# Reading a minibinder interface, swap by swap

The surface this binder covers is a helical stretch of exposed aromatic and aliphatic side chains, bordered by charged residues on nearby loops and strands. It belongs to a polymerase beta nucleotidyltransferase domain-containing protein from Planctomycetota. All the complexes here are models, and every binding outcome is a prediction drawn from them.

Target sequence: MAAELNQDILKTINAYLNVLREHHLSFESVWLFGSFAENRAFEDSDIDIAMVMTGVENKFYKELELTKYRRGVDSRIEPHIINADDIDSPLYKEVTKRGIRIA

Starting binder, 72 residues: MSAVEEAMRYLRSLMEKVKAGKIDRREYEEEMKKLIEKLSRMELSRREKRALFEFFLEVEDVNEEMEERRRQ

Backbone model:
């Protein structure tokens, strides 16, 4: 079940993705999930963003890099990596079922 | 017992060494890489990972400030 997306949140997410593109990061897909995607968020809720990527050797290190780039955008952003080849990922199942794909 | 508490103590110790000028950039990068590799093999809760990320970024900020001072 997809939730209606707030325009302010969409603006923030797009600003973050622009920063990532400036650093030459690319993704197979990007998903909003969690409380904002399910329209149950409060003002200080995390903005949970799942990023489907290829060629990630160390998820922890890549997530740390992605977390660094939220600076100057929105400290509520919480990036999560999904390896594109992880067919059984519980997070992938969650985002495709309850999340919102971000164009 | 708590690997997260151990990592936090290690990061605090590393930050103090950086502040004191007791390690150089190469030593710092090696220690950070070793710790990141250890943590990447652990199952961490969402809250644990978030707390570690914030602290890693704080230590990195301190190191960058010290590197700027060394260049001057």
């Amino acid at each position: 079940m997809a939730a209606e997306l707030n325009q302010d949140i969409l603006k923030t997410i797009n600003a973050y993705l622009n920063v990532l593109r400036e650093h030459h990061l690319s993704f197979e897909s990007v998903w909003l999930f969690g409380s904002f995607a399910e329209n149950r968020a409060f003002e200080d809720s995390d903005i949970d963003i799942a990023m489907v990527m290829t060629g990630v050797e160390n998820k922890f290190y890549k997530e740390l890099e992605l977390t660094k780039y939220r600076r100057g955008v929105d400290s509520r952003i919480e990036p999560h990596i999904i390896n594109a080849d992880d067919i059984d990922s519980p997070l992938y199942k969650e985002v495709t079922k309850r999340g919102i794909r971000i164009a | 017992m708590s690997a997260v508490e151990e990592a936090m103590r290690y990061l605090r110790s590393l930050m103090e060494k950086v502040k004191a000028g007791k390690i150089d950039r190469r030593e710092y990068e090696e220690e950070m890489k070793k710790l990141i590799e250890k943590l990447s093999r652990m199952e961490l809760s969402r809250r644990e990972k978030r707390a570690l990320f914030e602290f890693f970024l704080e230590v990195e900020d301190v190191n960058e400030e010290m590197e700027e001072r060394r260049r001057q």

At the outset, the binder's second and third helices cover target F60, Y61, L64 and T67, with salt bridges around the edges. Each mutant is made from and compared with the parent sequence, meaning the best design so far.

## The second helix and the acidic edge

Q: What verdict would you give S40G for binding the target?

A: Favourable; predicted binding goes up. Binder S40 hydrogen-bonds to target N58 and rests against target F60, whereas glycine only grazes them. Binder I36 gains a backbone hydrogen bond to target N58, and binder L52 reaches target F60, so removing the side chain may let the helices settle closer. S40G enters the parent sequence.

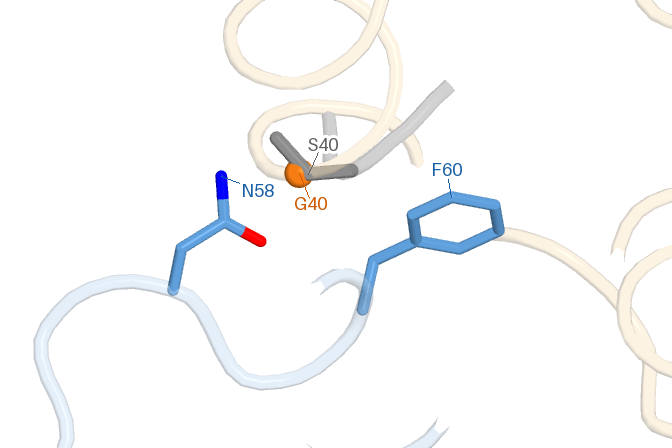
S40G beside target N58 and F60, with the old side chain gray, the new one orange and target residues blue. Dashes in these pictures mark polar contacts in a single prediction; the discussion ignores those that don't recur across predictions.

Q: Would you expect R46D+E58Y to loosen this binder's hold on the target?

A: No, the modelled hold is about the same. Binder R46 gives up its salt bridges to target D46, D48 and E78, suggesting that these exposed pairings add little. Binder position 58 makes no steady contact either way. The parent stays.

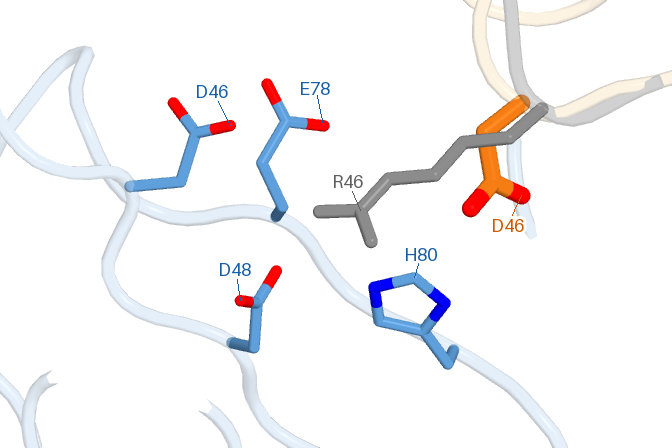
R46D near target D46, D48, E78 and H80.

Q: Is K49Y harmful or helpful to the complex with the target?

A: Very harmful, by prediction. Binder K49 forms a salt bridge with target E63, and with tyrosine the model finds no reliable binding arrangement. Lost charge, added bulk or both could be responsible. Lysine remains.

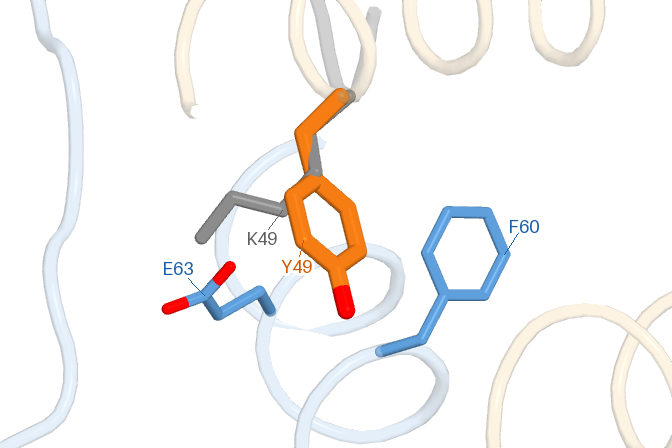
K49Y near target F60 and E63.

Q: Rate R50K+F53I: helps, hurts, or neutral?

A: It helps, in the model. Binder K50 keeps arginine's salt bridges to target D46 and E78, and binder I53 touches target F60, E63, L64 and T67, as phenylalanine does. Binder K49 now also leans on target E63, while binder R46 trades target D48 and E78 for E94. The smaller isoleucine may fit more snugly, though this mutant cannot separate the swaps. Both are carried forward.

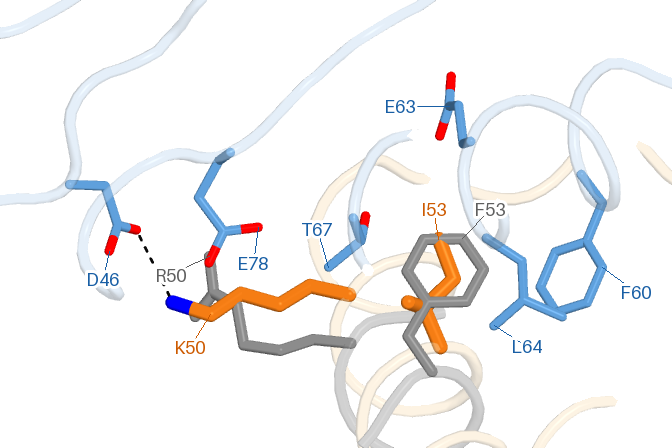
F53I and R50K among target D46, F60, E63, L64, T67 and E78.

## The third helix and the outer face

Q: What is your verdict on L57V+D61K?

A: Neutral; predicted binding is flat. Binder V57 keeps leucine's contact with target T67 but loses L64 and K68. Binder K61 cannot pair with target R71 as aspartate does, but binder E64 takes up that bridge, perhaps compensating. Neither swap is kept.

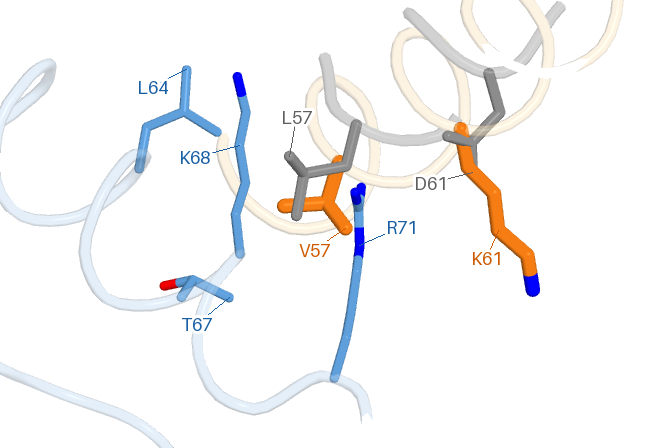
L57V and D61K facing target L64, T67, K68 and R71.

Q: Would you expect L52R+F56R to loosen the hold?

A: Yes, the predicted hold loosens greatly. Binder L52 and F56 both cover target F60, and F56 also meets target L64. With arginines there, no dependable complex emerges, probably because charges are costly to bury against an oily surface. The parent stands.

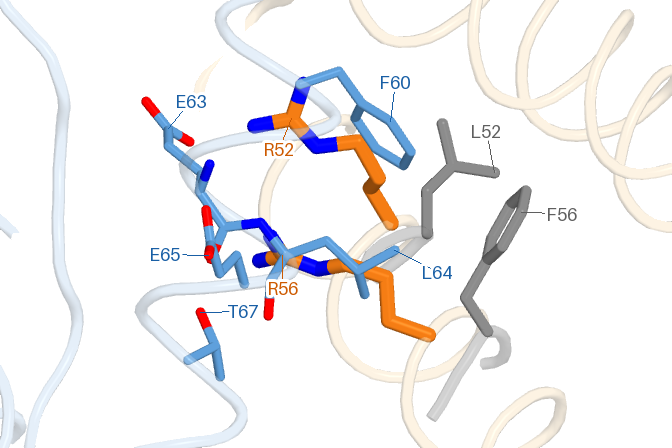
F56R and L52R, laid onto the parent's pose, near target F60, E63, L64, E65 and T67.

Q: Is L52F+D61Y harmful or helpful?

A: Strongly harmful to the modelled complex. Binder F52 still touches target F60, but binder Y61 merely lies against target R71 where aspartate forms a salt bridge. Binder I36 also loses its hydrogen bond to target N58. The larger rings may shift the helices, though neither can be blamed alone. Both are discarded.

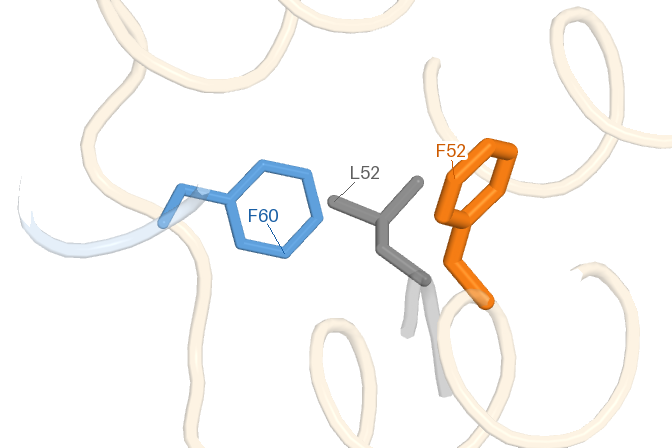
L52F beside target F60.

Q: Rate S13E: helps, hurts, or neutral?

A: Neutral, as computed. Binder position 13 lies on the first helix, where neither serine nor glutamate makes steady target contact. Serine stays.

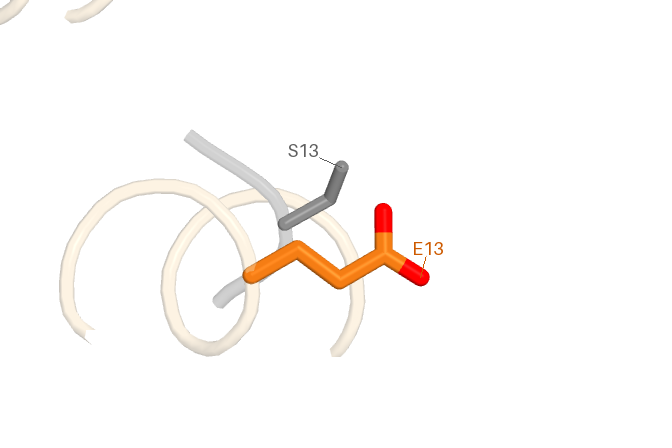
S13E, with no target residue close enough to draw.

## Around target F60 and L64

Q: What verdict would you give L39D+E60P?

A: Very unfavourable; predicted binding falls sharply. Binder D39 still meets target F60, but sets a charge against the ring in place of leucine's hydrocarbon. Binder P60 loses glutamate's salt bridge to target K68 and may distort the third helix; the bridge from binder D61 to target R71 also disappears. Either swap could do the damage, and neither is kept.

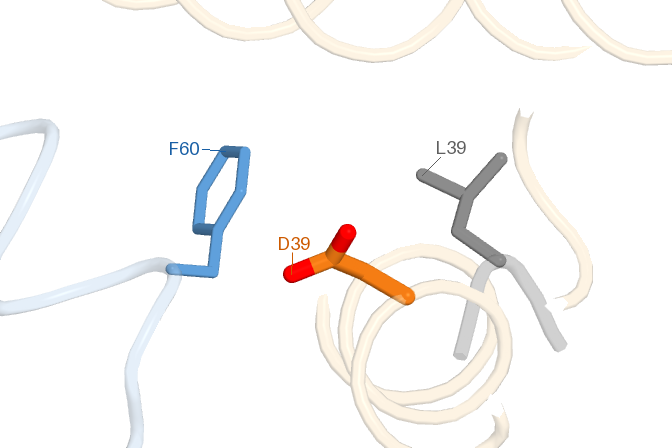
L39D beside target F60, with the old binder laid onto the new pose.

Q: Would you expect G40Q+L57F to loosen the hold?

A: Yes, greatly, according to the model. Binder Q40 hydrogen-bonds to target N58, but the backbone bond from binder I36 to that residue is lost. Binder F57 touches target L64, T67 and K68, just as leucine does. Extra bulk at either site may push the partners apart. The parent is retained.

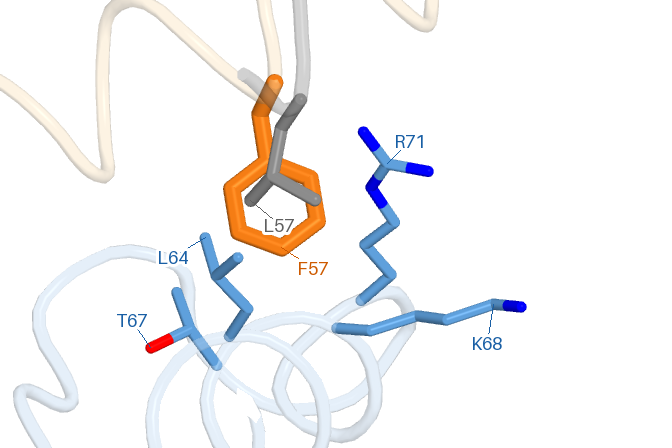
L57F against target L64, T67, K68 and R71.

Q: Is L39A harmful or helpful to the complex?

A: Helpful, by prediction. Alanine keeps leucine's contact with target F60, binder L44 and K49 now reach that ring too, and binder I36 moves from it to target L64. A small, helix-friendly side chain seems to give its neighbours room. L39A joins the parent sequence.

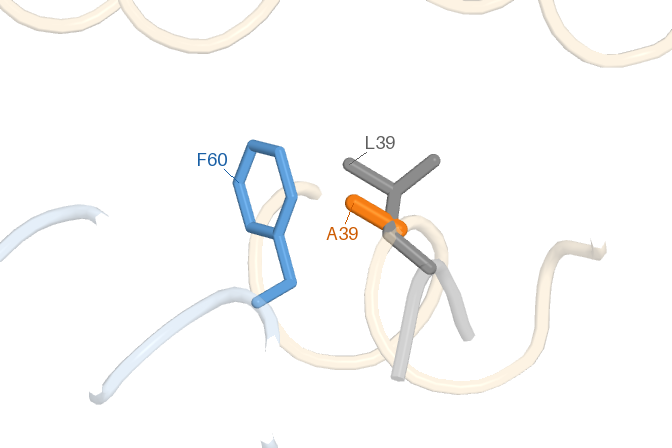
L39A beside target F60.

Q: Rate K49P+L57F: helps, hurts, or neutral?

A: It hurts predicted binding badly. Binder P49 loses lysine's salt bridge to target E63 and its packing against target F60. Binder F57 keeps leucine's partners, but binder L44 and F56 come off target F60. The result fits a need for lysine at 49, although L57F clouds that inference. Both swaps are dropped.

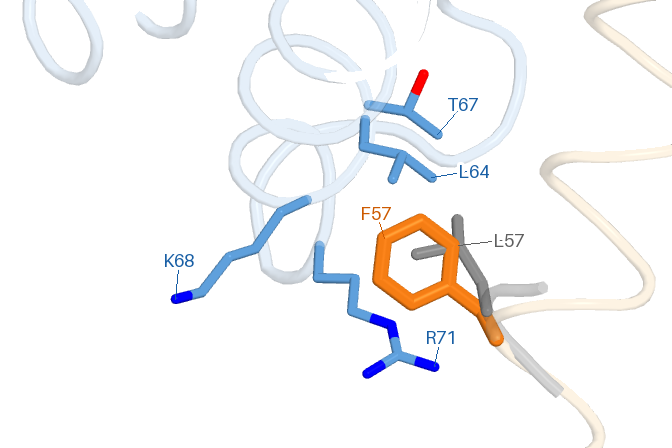
L57F next to target L64, T67, K68 and R71.

Q: What is your verdict on A39P?

A: Very unfavourable; computed binding drops steeply. Proline loses alanine's contact with target F60, and binder I36 lets go of target N58 and L64. Proline lacks the backbone hydrogen that helices rely on, so it probably distorts the second helix. Alanine stays.

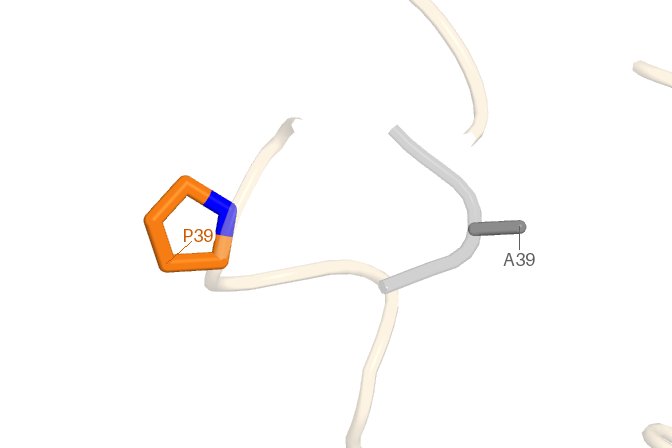
A39P, with the old binder laid onto the new pose and no target residue close enough to draw.

## The charged rim and the third helix's far end

Q: Would you expect K50R to loosen the hold?

A: No, the predicted hold barely changes. Binder K50 bridges to target D46 and lies against target E78, while arginine bridges to both. Either positive residue serves, which hints that F53I supplied the earlier gain from R50K+F53I. The parent keeps lysine.

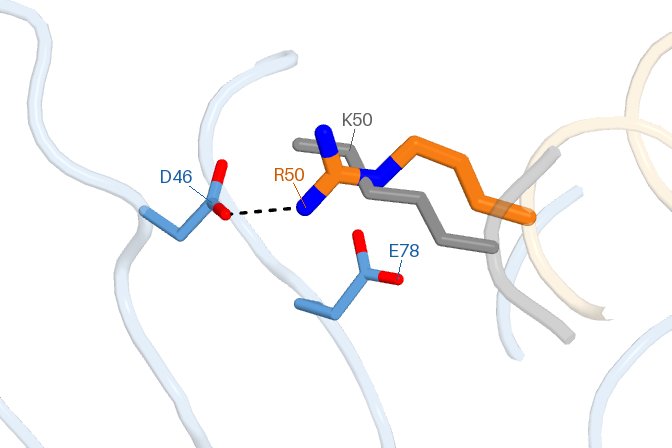
K50R near target D46 and E78.

Q: Is E37N+L57D harmful or helpful?

A: Severely harmful, in the model. Binder E37 only brushes target N58, whereas binder L57 nests against target L64, T67 and K68. The mutant has no trustworthy bound pose. A charge in leucine's hydrophobic seat is the likelier cause, though it is not tested alone. The parent is unchanged.

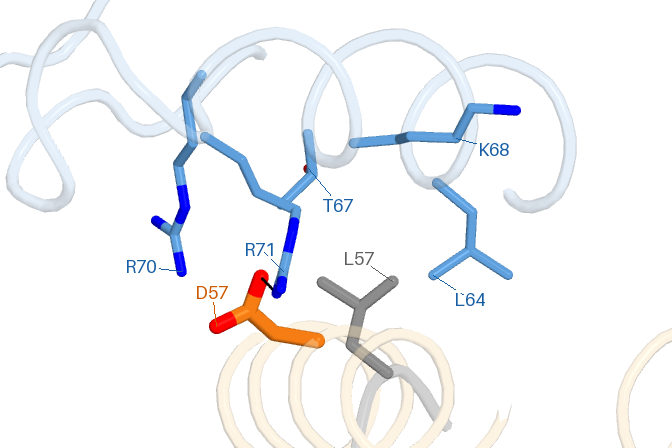
L57D near target L64, T67, K68, R70 and R71.

Q: Rate E60Q: helps, hurts, or neutral?

A: Neutral for predicted binding. Glutamine gives up the salt bridge from binder E60 to target K68, so that pairing looks dispensable. This also suggests that the lost bridge alone does not explain the L39D+E60P result. Glutamate remains.

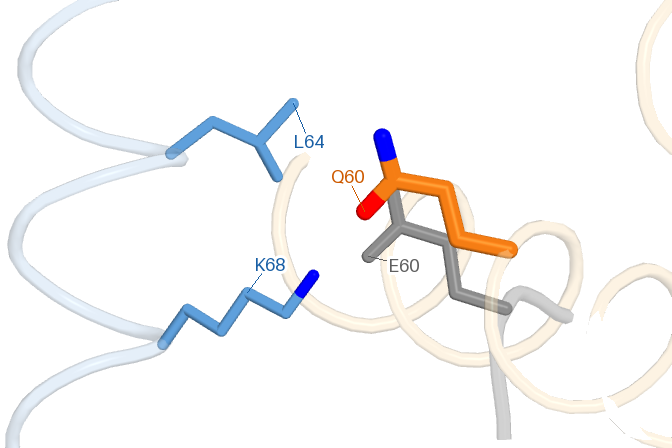
E60Q near target L64 and K68.

Q: What verdict would you give K50R+N63W?

A: Neutral; modelled binding is level. Binder R50 again bridges to target D46 and E78, and binder position 63 makes no steady contact as asparagine or tryptophan. Hydrophobic bulk seems to add nothing where it misses the target. Neither swap is adopted.

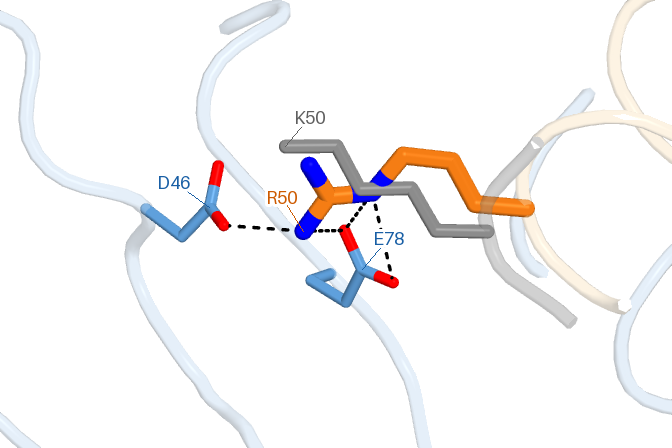
K50R facing target D46 and E78.

Q: Would you expect R46L to loosen the hold?

A: No, the computed hold is much the same. Binder R46 loses its bridge to target E94, and leucine only skims target F33 and H80. As with R46D+E58Y, this position appears to matter little. Arginine stays.

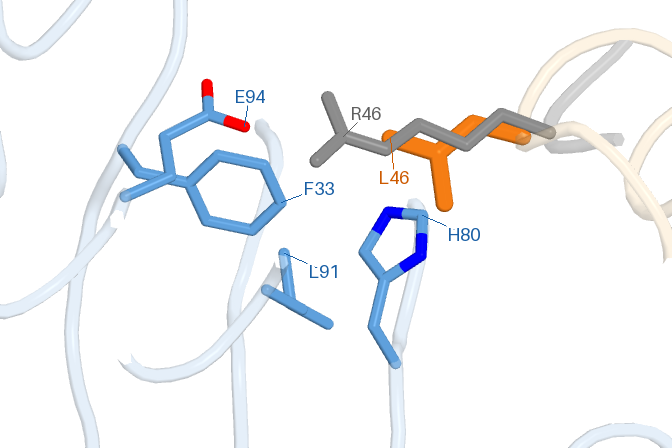
R46L near target F33, H80, L91 and E94.

## The whole interface

The best design carries L39A+S40G+R50K+F53I. It is predicted to bind far better than the start, with a confidently modelled interface.

Final sequence: MSAVEEAMRYLRSLMEKVKAGKIDRREYEEEMKKLIEKAGRMELSRREKKALIEFFLEVEDVNEEMEERRRQ

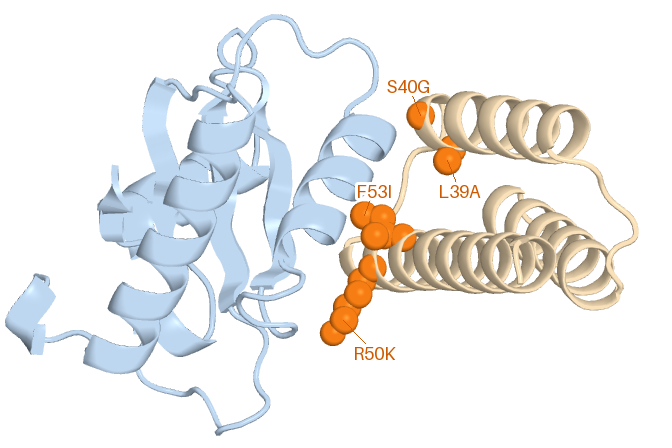
The final complex, with the target pale blue, the binder pale orange and side chains that differ from the start as orange spheres.

The predictions favour a close hydrophobic fit around target F60, L64 and T67, supplied by binder I36, L44, L52, I53, F56 and L57. Small residues suit the second helix: alanine at binder position 39 and glycine at 40, which accompanies a backbone hydrogen bond from binder I36 to target N58.

Among the charges, the predictions favour lysine at binder position 49, opposite target E63, and accept lysine or arginine at 50, near target D46 and E78. The salt bridges from binder positions 46, 60 and 61 appear replaceable.

They disfavour proline in the contacting helices, charges on the hydrophobic patch, and larger aromatic rings at binder positions 49, 52 and 57, though much of that evidence comes from paired swaps.